A protein surface that mixes hydrophobic side chains with charges and exposed backbone poses a chemical problem: a binder must cover the greasy parts while replacing the water it strips from the polar ones. Here that surface belongs to a DUF2187 domain-containing protein from Bacillales. Every complex described is a computer model, and every binding outcome is a prediction drawn from it.

The target sequence is: MNDKHIHDVTIIDFMKTGHNTCFVKVSGFDAGIEKKFEGEVKFVGDVPYGDLLHPQRSHLSGSCREFVRSVLMHKYHQGKFE

The starting design, a 63-residue minibinder, is: MDPKLVEEILKATADNLGAEEKHMSSEEKLREYPGEIREFLEENVASPELKRAVLERLEEYAN

This is the structural model for those sequences.
Amino acid sequence: MNDKHIHDVTIIDFMKTGHNTCFVKVSGFDAGIEKKFEGEVKFVGDVPYGDLLHPQRSHLSGSCREFVRSVLMHKYHQGKFE
Amino acid sequence: MDPKLVEEILKATADNLGAEEKHMSSEEKLREYPGEIREFLEENVASPELKRAVLERLEEYAN
Repeated sequence: MNDKHIHDVTIIDFMKTGHNTCFVKVSGFDAGIEKKFEGEVKFVGDVPYGDLLHPQRSHLSGSCREFVRSVLMHKYHQGKFE
Repeated sequence: MDPKLVEEILKATADNLGAEEKHMSSEEKLREYPGEIREFLEENVASPELKRAVLERLEEYAN
């Protein structure tokens, strides 16, 4: 059972698709809306893109969007998607 | 700084912010929405050296 008060994100898979690009598939739980989610994030260099993180198009609560971005950027800088 | 990476980031940012502008190229978006693109880059590019490079290049499109 997910803790309804804590956001969660899990890396399902990742794939390098070019010199500077990497796609990362995630799933998780958005405690702000109490719903599970899935999505993809594309890194170009160390910059993440995707509807999951988009300020207008995302279905995530603002706090969960910030959480997911932070986790993914941290893992990127640790070299976890190499 | 790798100029290909700089151009790739600018293209990705422009296309992400202006996805609904189907008739506009990435270059046209860079010229039409420089403020929004600058704001995104300042918020989302972590490396200071890369941030400087992409912002400088963006200003070149504005000229």

The binder meets the target through its first helix, its third helix and the loop that follows. Each variant mutates the working design, meaning the best binder so far.

Is E to R at position 8 a predicted gain, loss or wash? Result: a large loss. E8, in the first helix, hydrogen-bonds to the target's N20. With this longer, oppositely charged side chain, the binder finds no reliable placement, so its contacts cannot be read.

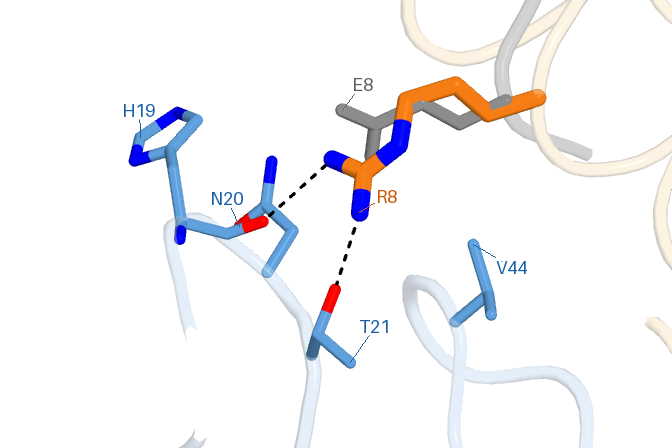
E to R at position 8 near the target's H19, N20, T21 and V44, with the old side chain gray, the new one orange and target residues blue. Here and below, any dashes link polar atoms that lie close in one sampled model; the description keeps to bonds found in a majority of the models.

How does L to M at position 50 compare with the working design on modelled binding? Result: roughly level. L50, in the fourth helix, only grazes the target's D46, and methionine makes no lasting contact. Binder E8 loses its bond to N20 at no evident cost. Leucine stays.

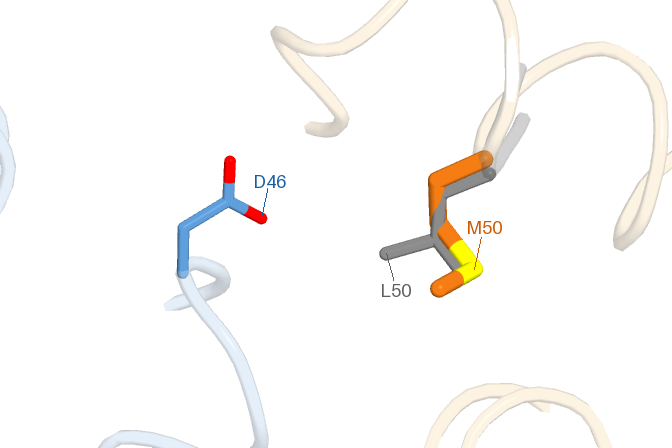
L to M at position 50, beside the target's D46.

What does N to Y at position 16 do to predicted affinity? Result: raises it, and Y16 is carried forward. In the first helix, N16 rests on the target's Y49 and bonds through its backbone to R57. Tyrosine packs against the target's Y49, G50 and H54 and hydrogen-bonds to the backbone of the last two, so a ring with a polar tip seems to suit this patch. Elsewhere, binder L17 gains packing on the target's P55 and binder S47 a backbone bond to D46, while E8 lets go of N20.

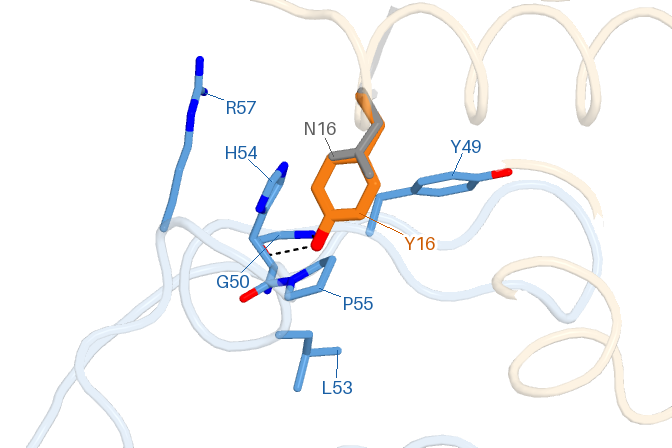
N to Y at position 16, with the target's Y49, G50, H54, P55 and R57.

Gain, loss or wash in the model for V to T at position 45? Result: a gain, and T45 is kept. Both of these similarly shaped residues pack on the target's V47 from the binder's loop, and binder I9 now registers packing on the target's V44. The new hydroxyl may suit a partly exposed position, though it shows no bond to the target.

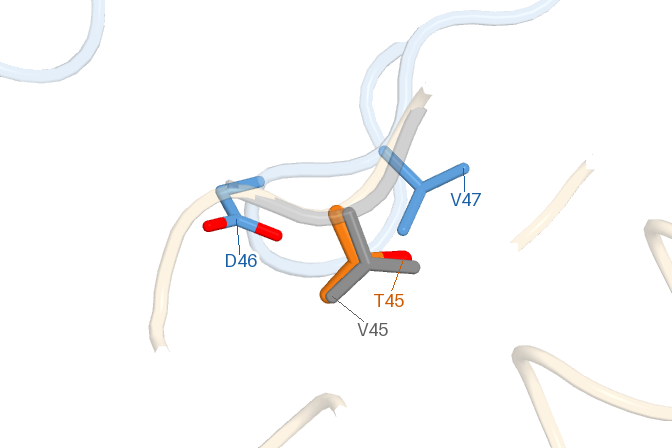
V to T at position 45, by the target's D46 and V47.

Where does S to N at position 47 stand against the working design on predicted binding? Result: ahead, so N47 is adopted. This loop residue makes the same backbone hydrogen bond to the target's D46 before and after, leaving the improvement unexplained by contacts.

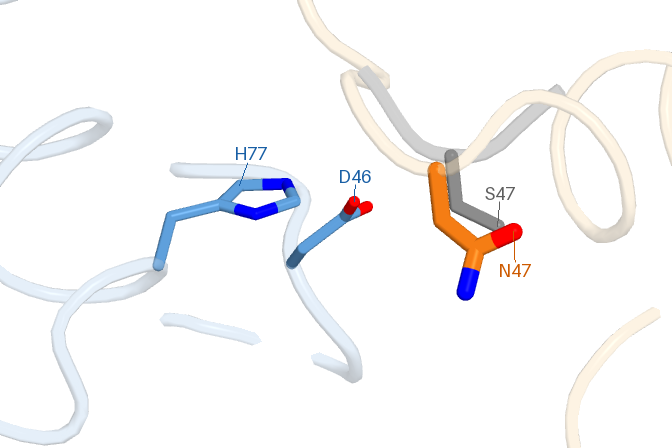
S to N at position 47, with the target's D46 and H77.

How does expected affinity respond to L to R at position 5? Result: it falls sharply. Early in the first helix, L5 packs on the target's N20 and V44. Arginine touches and hydrogen-bonds to N20, and binder E8 regains its own bond there, but position 5 no longer reaches V44. Added polar bonds apparently cannot replace leucine's hydrophobic fit.

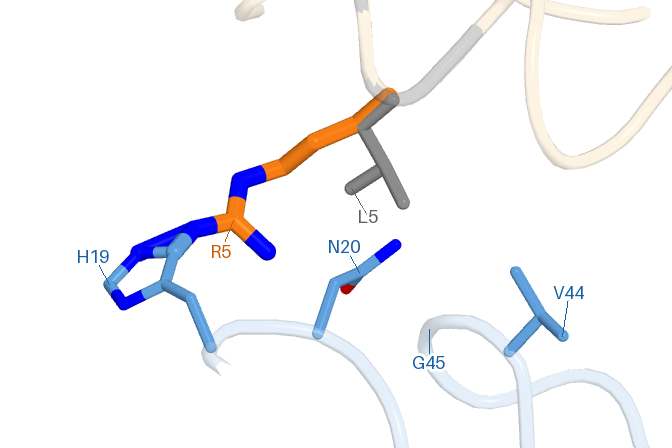
L to R at position 5, near the target's N20, V44 and G45.

Are A to E at position 12 and S to Y at position 26 together a computed gain, loss or wash? Result: a gain, and both are kept. A12, in the first helix, touches only the target's Y49. Glutamate also lies against the target's V44 and K42, forming a salt bridge with the lysine. Position 26, in the second helix, makes no stable contact either way. The salt bridge is a plausible cause, but neither mutation is tested alone.

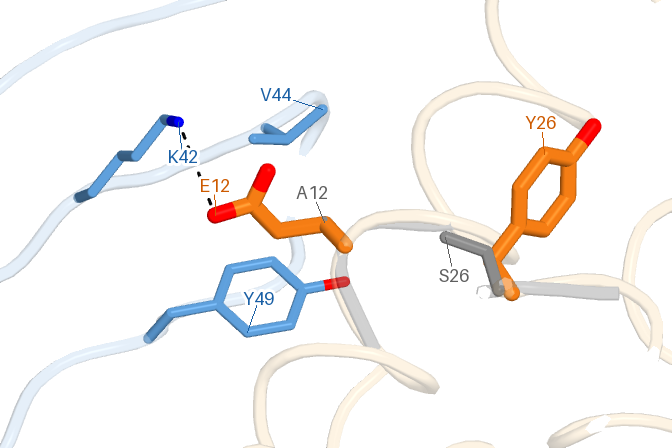
A to E at position 12 and S to Y at position 26, with the target's K42, V44 and Y49.

How does E to W at position 12, with T to Y at position 45, stack up in predicted binding? Result: far behind. Tryptophan covers the same three target residues but cannot form the salt bridge. Tyrosine gives up the target's V47 and merely brushes D46 and M73. Either loss could be responsible.

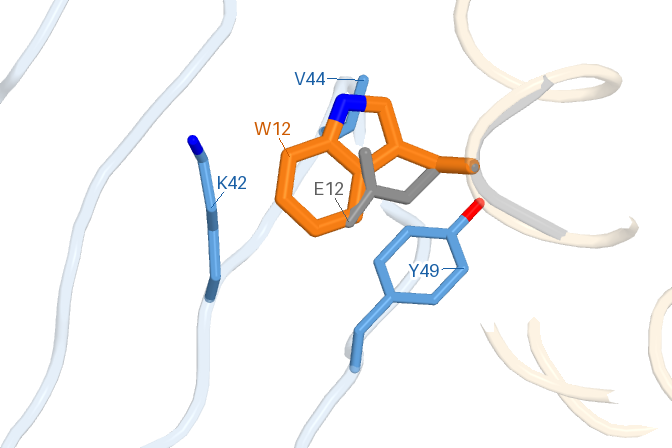
E to W at position 12, against the target's K42, V44 and Y49.

What do L to M at position 5 and I to M at position 9 do to modelled affinity? Result: lower it greatly. M5 keeps the target's N20 and adds G45. M9 keeps V44 and the backbone bond to Y49 but trades the target's V47 for G45, and binder L17 comes off P55. Flexible methionines may fit less snugly than branched side chains, though their separate effects are unknown.

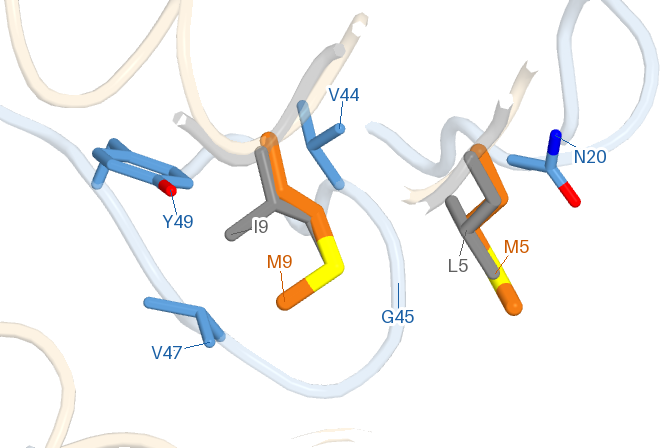
L to M at position 5 and I to M at position 9, with the target's N20, V44, G45 and V47.

On the current working design, is L to R at position 5 a predicted gain, loss or wash? Result: a loss. Leucine here packs on the target's N20, whereas arginine only skims N20 and G45. Binder E8 again recovers its bond to N20, and again that does not compensate.

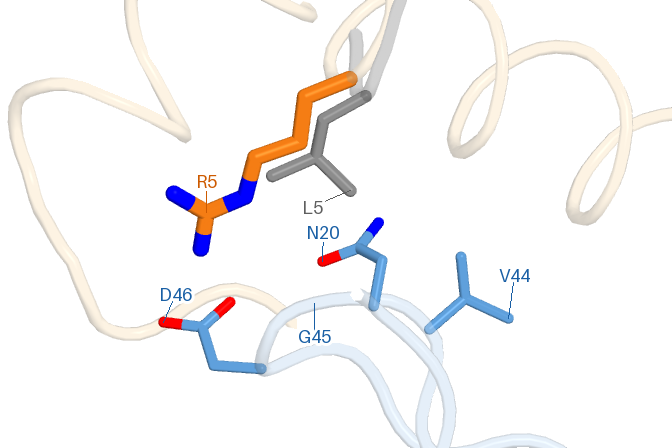
L to R at position 5, by the target's N20, V44, G45 and D46.

How does N to Y at position 44, with L to H at position 50, compare on computed binding? Result: behind. N44, in the third helix, hydrogen-bonds to the target's R69. Tyrosine instead packs on R69 and P48 and bonds to the target's R65 and L53 backbone, while histidine packs on and bonds to D46. Binder L5, Y16 and F40 gain contacts too, but binder A46 loses its backbone bond to D46. A busier interface need not be a better one.

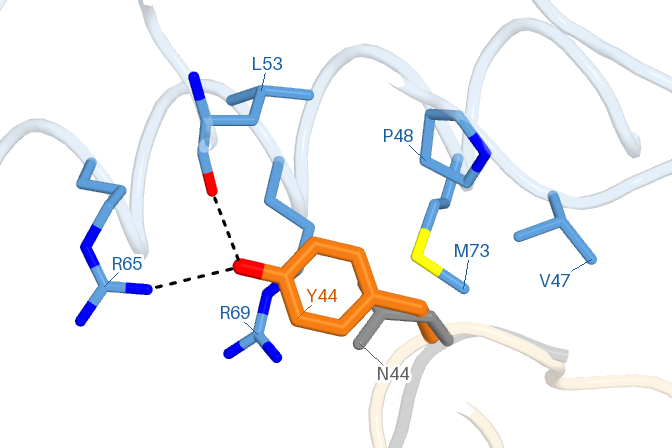
N to Y at position 44, with the target's P48, L53, R65 and R69.

What does E to V at position 43 do to expected affinity? Result: leaves it about unchanged, and E43 stays. This third-helix residue bonds through its backbone to the target's R69, whereas valine only lightly touches R69 and M73. That bond appears dispensable.

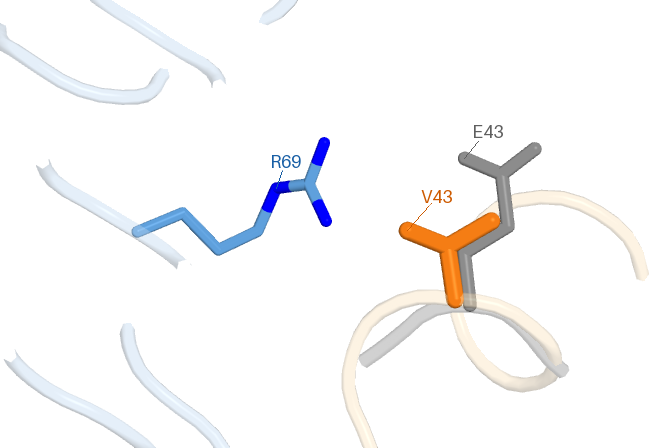
E to V at position 43, beside the target's R69.

Gain, loss or wash in the prediction for Y to G at position 16? Result: a large loss. Glycine makes backbone bonds to the target's H54 and R57, but the ring's packing on Y49, G50 and H54 disappears, as do the side-chain hydrogen bonds. Glycine may also destabilize the helix.

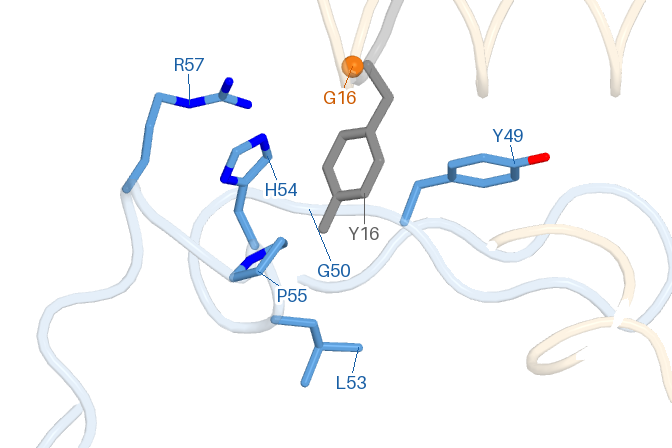
Y to G at position 16, with the target's Y49, G50, H54 and R57.

Where does H to G at position 23, with T to V at position 45, stand on modelled binding? Result: behind the working design. Loop position 23 has no steady hold on the target as either residue, and valine packs on the target's V47 just as threonine does. The drop agrees with the earlier preference for threonine, although the glycine may contribute.

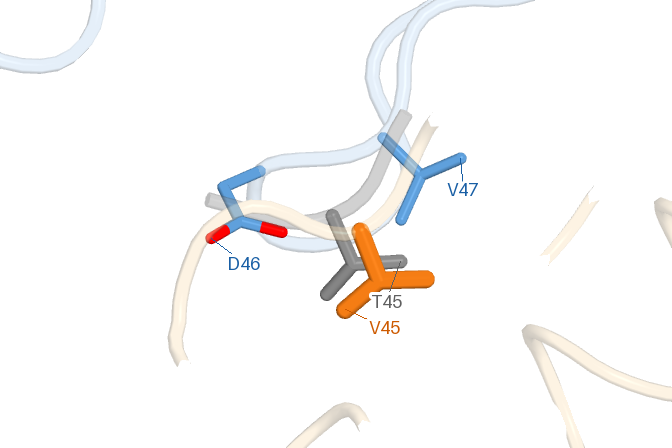
T to V at position 45, by the target's D46 and V47.

What do Y to W at position 16 and T to V at position 45 do to predicted affinity? Result: lower it sharply. Tryptophan spreads further, onto the target's L53 and P55, but loses tyrosine's side-chain bonds to the G50 and H54 backbone. Valine still touches the target's V47, while binder I9 loses V47 and binder L17 loses P55. The larger ring may push its neighbors away, but valine could share the blame.

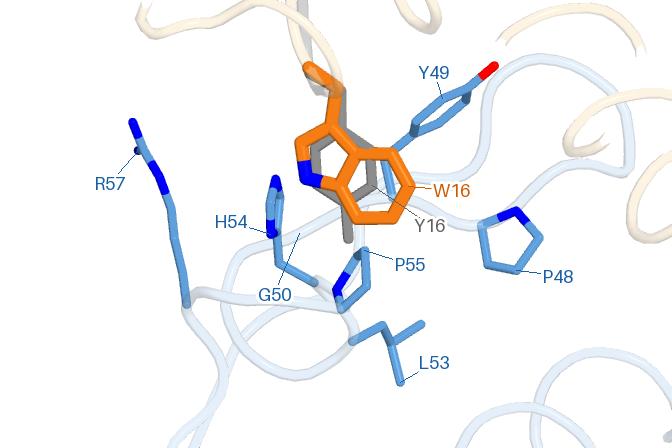
Y to W at position 16, with the target's Y49, G50, L53, H54 and P55.

Is L to H at position 50, on its own, a computed gain, loss or wash? Result: a wash, so leucine remains. Histidine turns a glancing touch on the target's D46 into packing and a hydrogen bond, and binder L5 reaches the target's G45, without evident benefit. This points to Y44 as the likelier problem in the earlier pair.

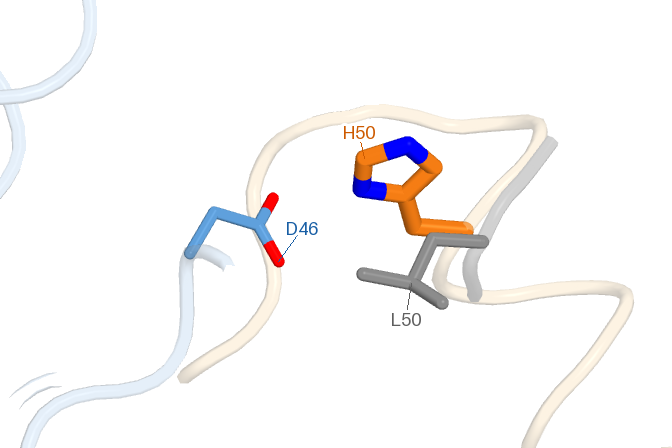
L to H at position 50, beside the target's D46.

How does N to D at position 44 stack up on predicted binding? Result: far behind. Aspartate might seem a natural partner for the target's R69, yet the hydrogen bond is lost, leaving faint contact with R69, S70 and M73. Binder T45 also leaves the target's V47. Perhaps the neutral amide holds a local geometry that the carboxylate cannot.

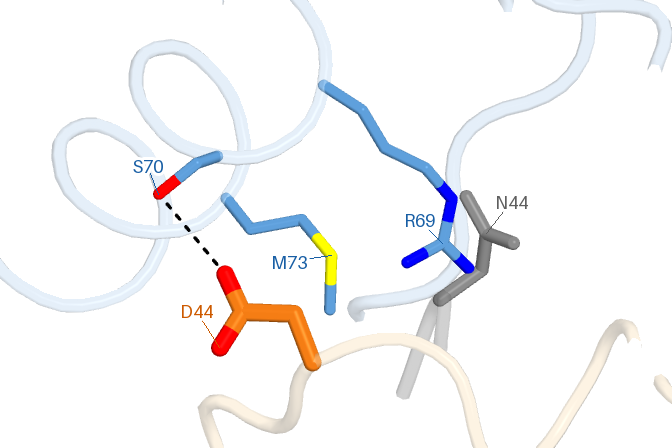
N to D at position 44, with the old binder laid onto the new pose and the target's R69, S70 and M73.

The best design overall carries E12, Y16, Y26, T45 and N47. It is predicted to bind far better than the start, with a confidently modelled interface.

Its sequence is: MDPKLVEEILKETADYLGAEEKHMSYEEKLREYPGEIREFLEENTANPELKRAVLERLEEYAN

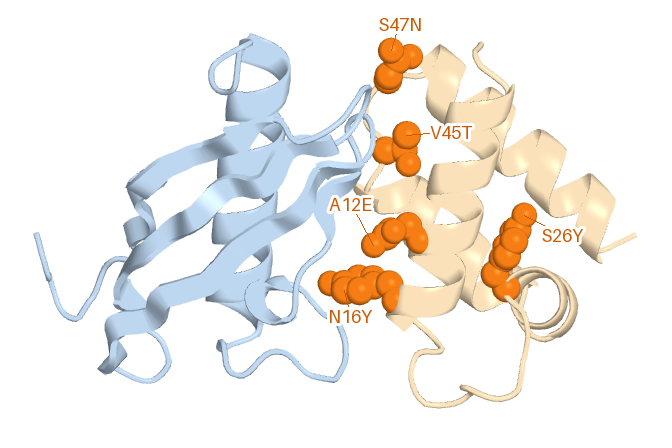
The final complex, with the target pale blue, the binder pale orange and side chains that differ from the start as orange spheres.

The predictions favor a binder that covers the target's V44, V47 and Y49 with hydrophobic side chains, here I9 and F40, and keeps L5 against the target's N20. Binder position 16 does best with tyrosine, which both packs and bonds to the target's G50 and H54 backbone. An acidic residue at 12 complements the target's K42, though its benefit is not isolated. On the other side, the models prefer neutral N44 facing the target's R69, compact T45 on V47, and N47 in the loop whose backbone holds D46. Binder positions 43 and 50 tolerate the changes tried.

The models argue against arginine at 5 or 8, glycine at 16 and aspartate at 44. With less certainty, since these come in pairs, they disfavor methionine at 5 and 9, tryptophan at 12 or 16, and tyrosine at 44 or 45. Matching a side chain's size and polarity to its patch appears to matter more than adding contacts.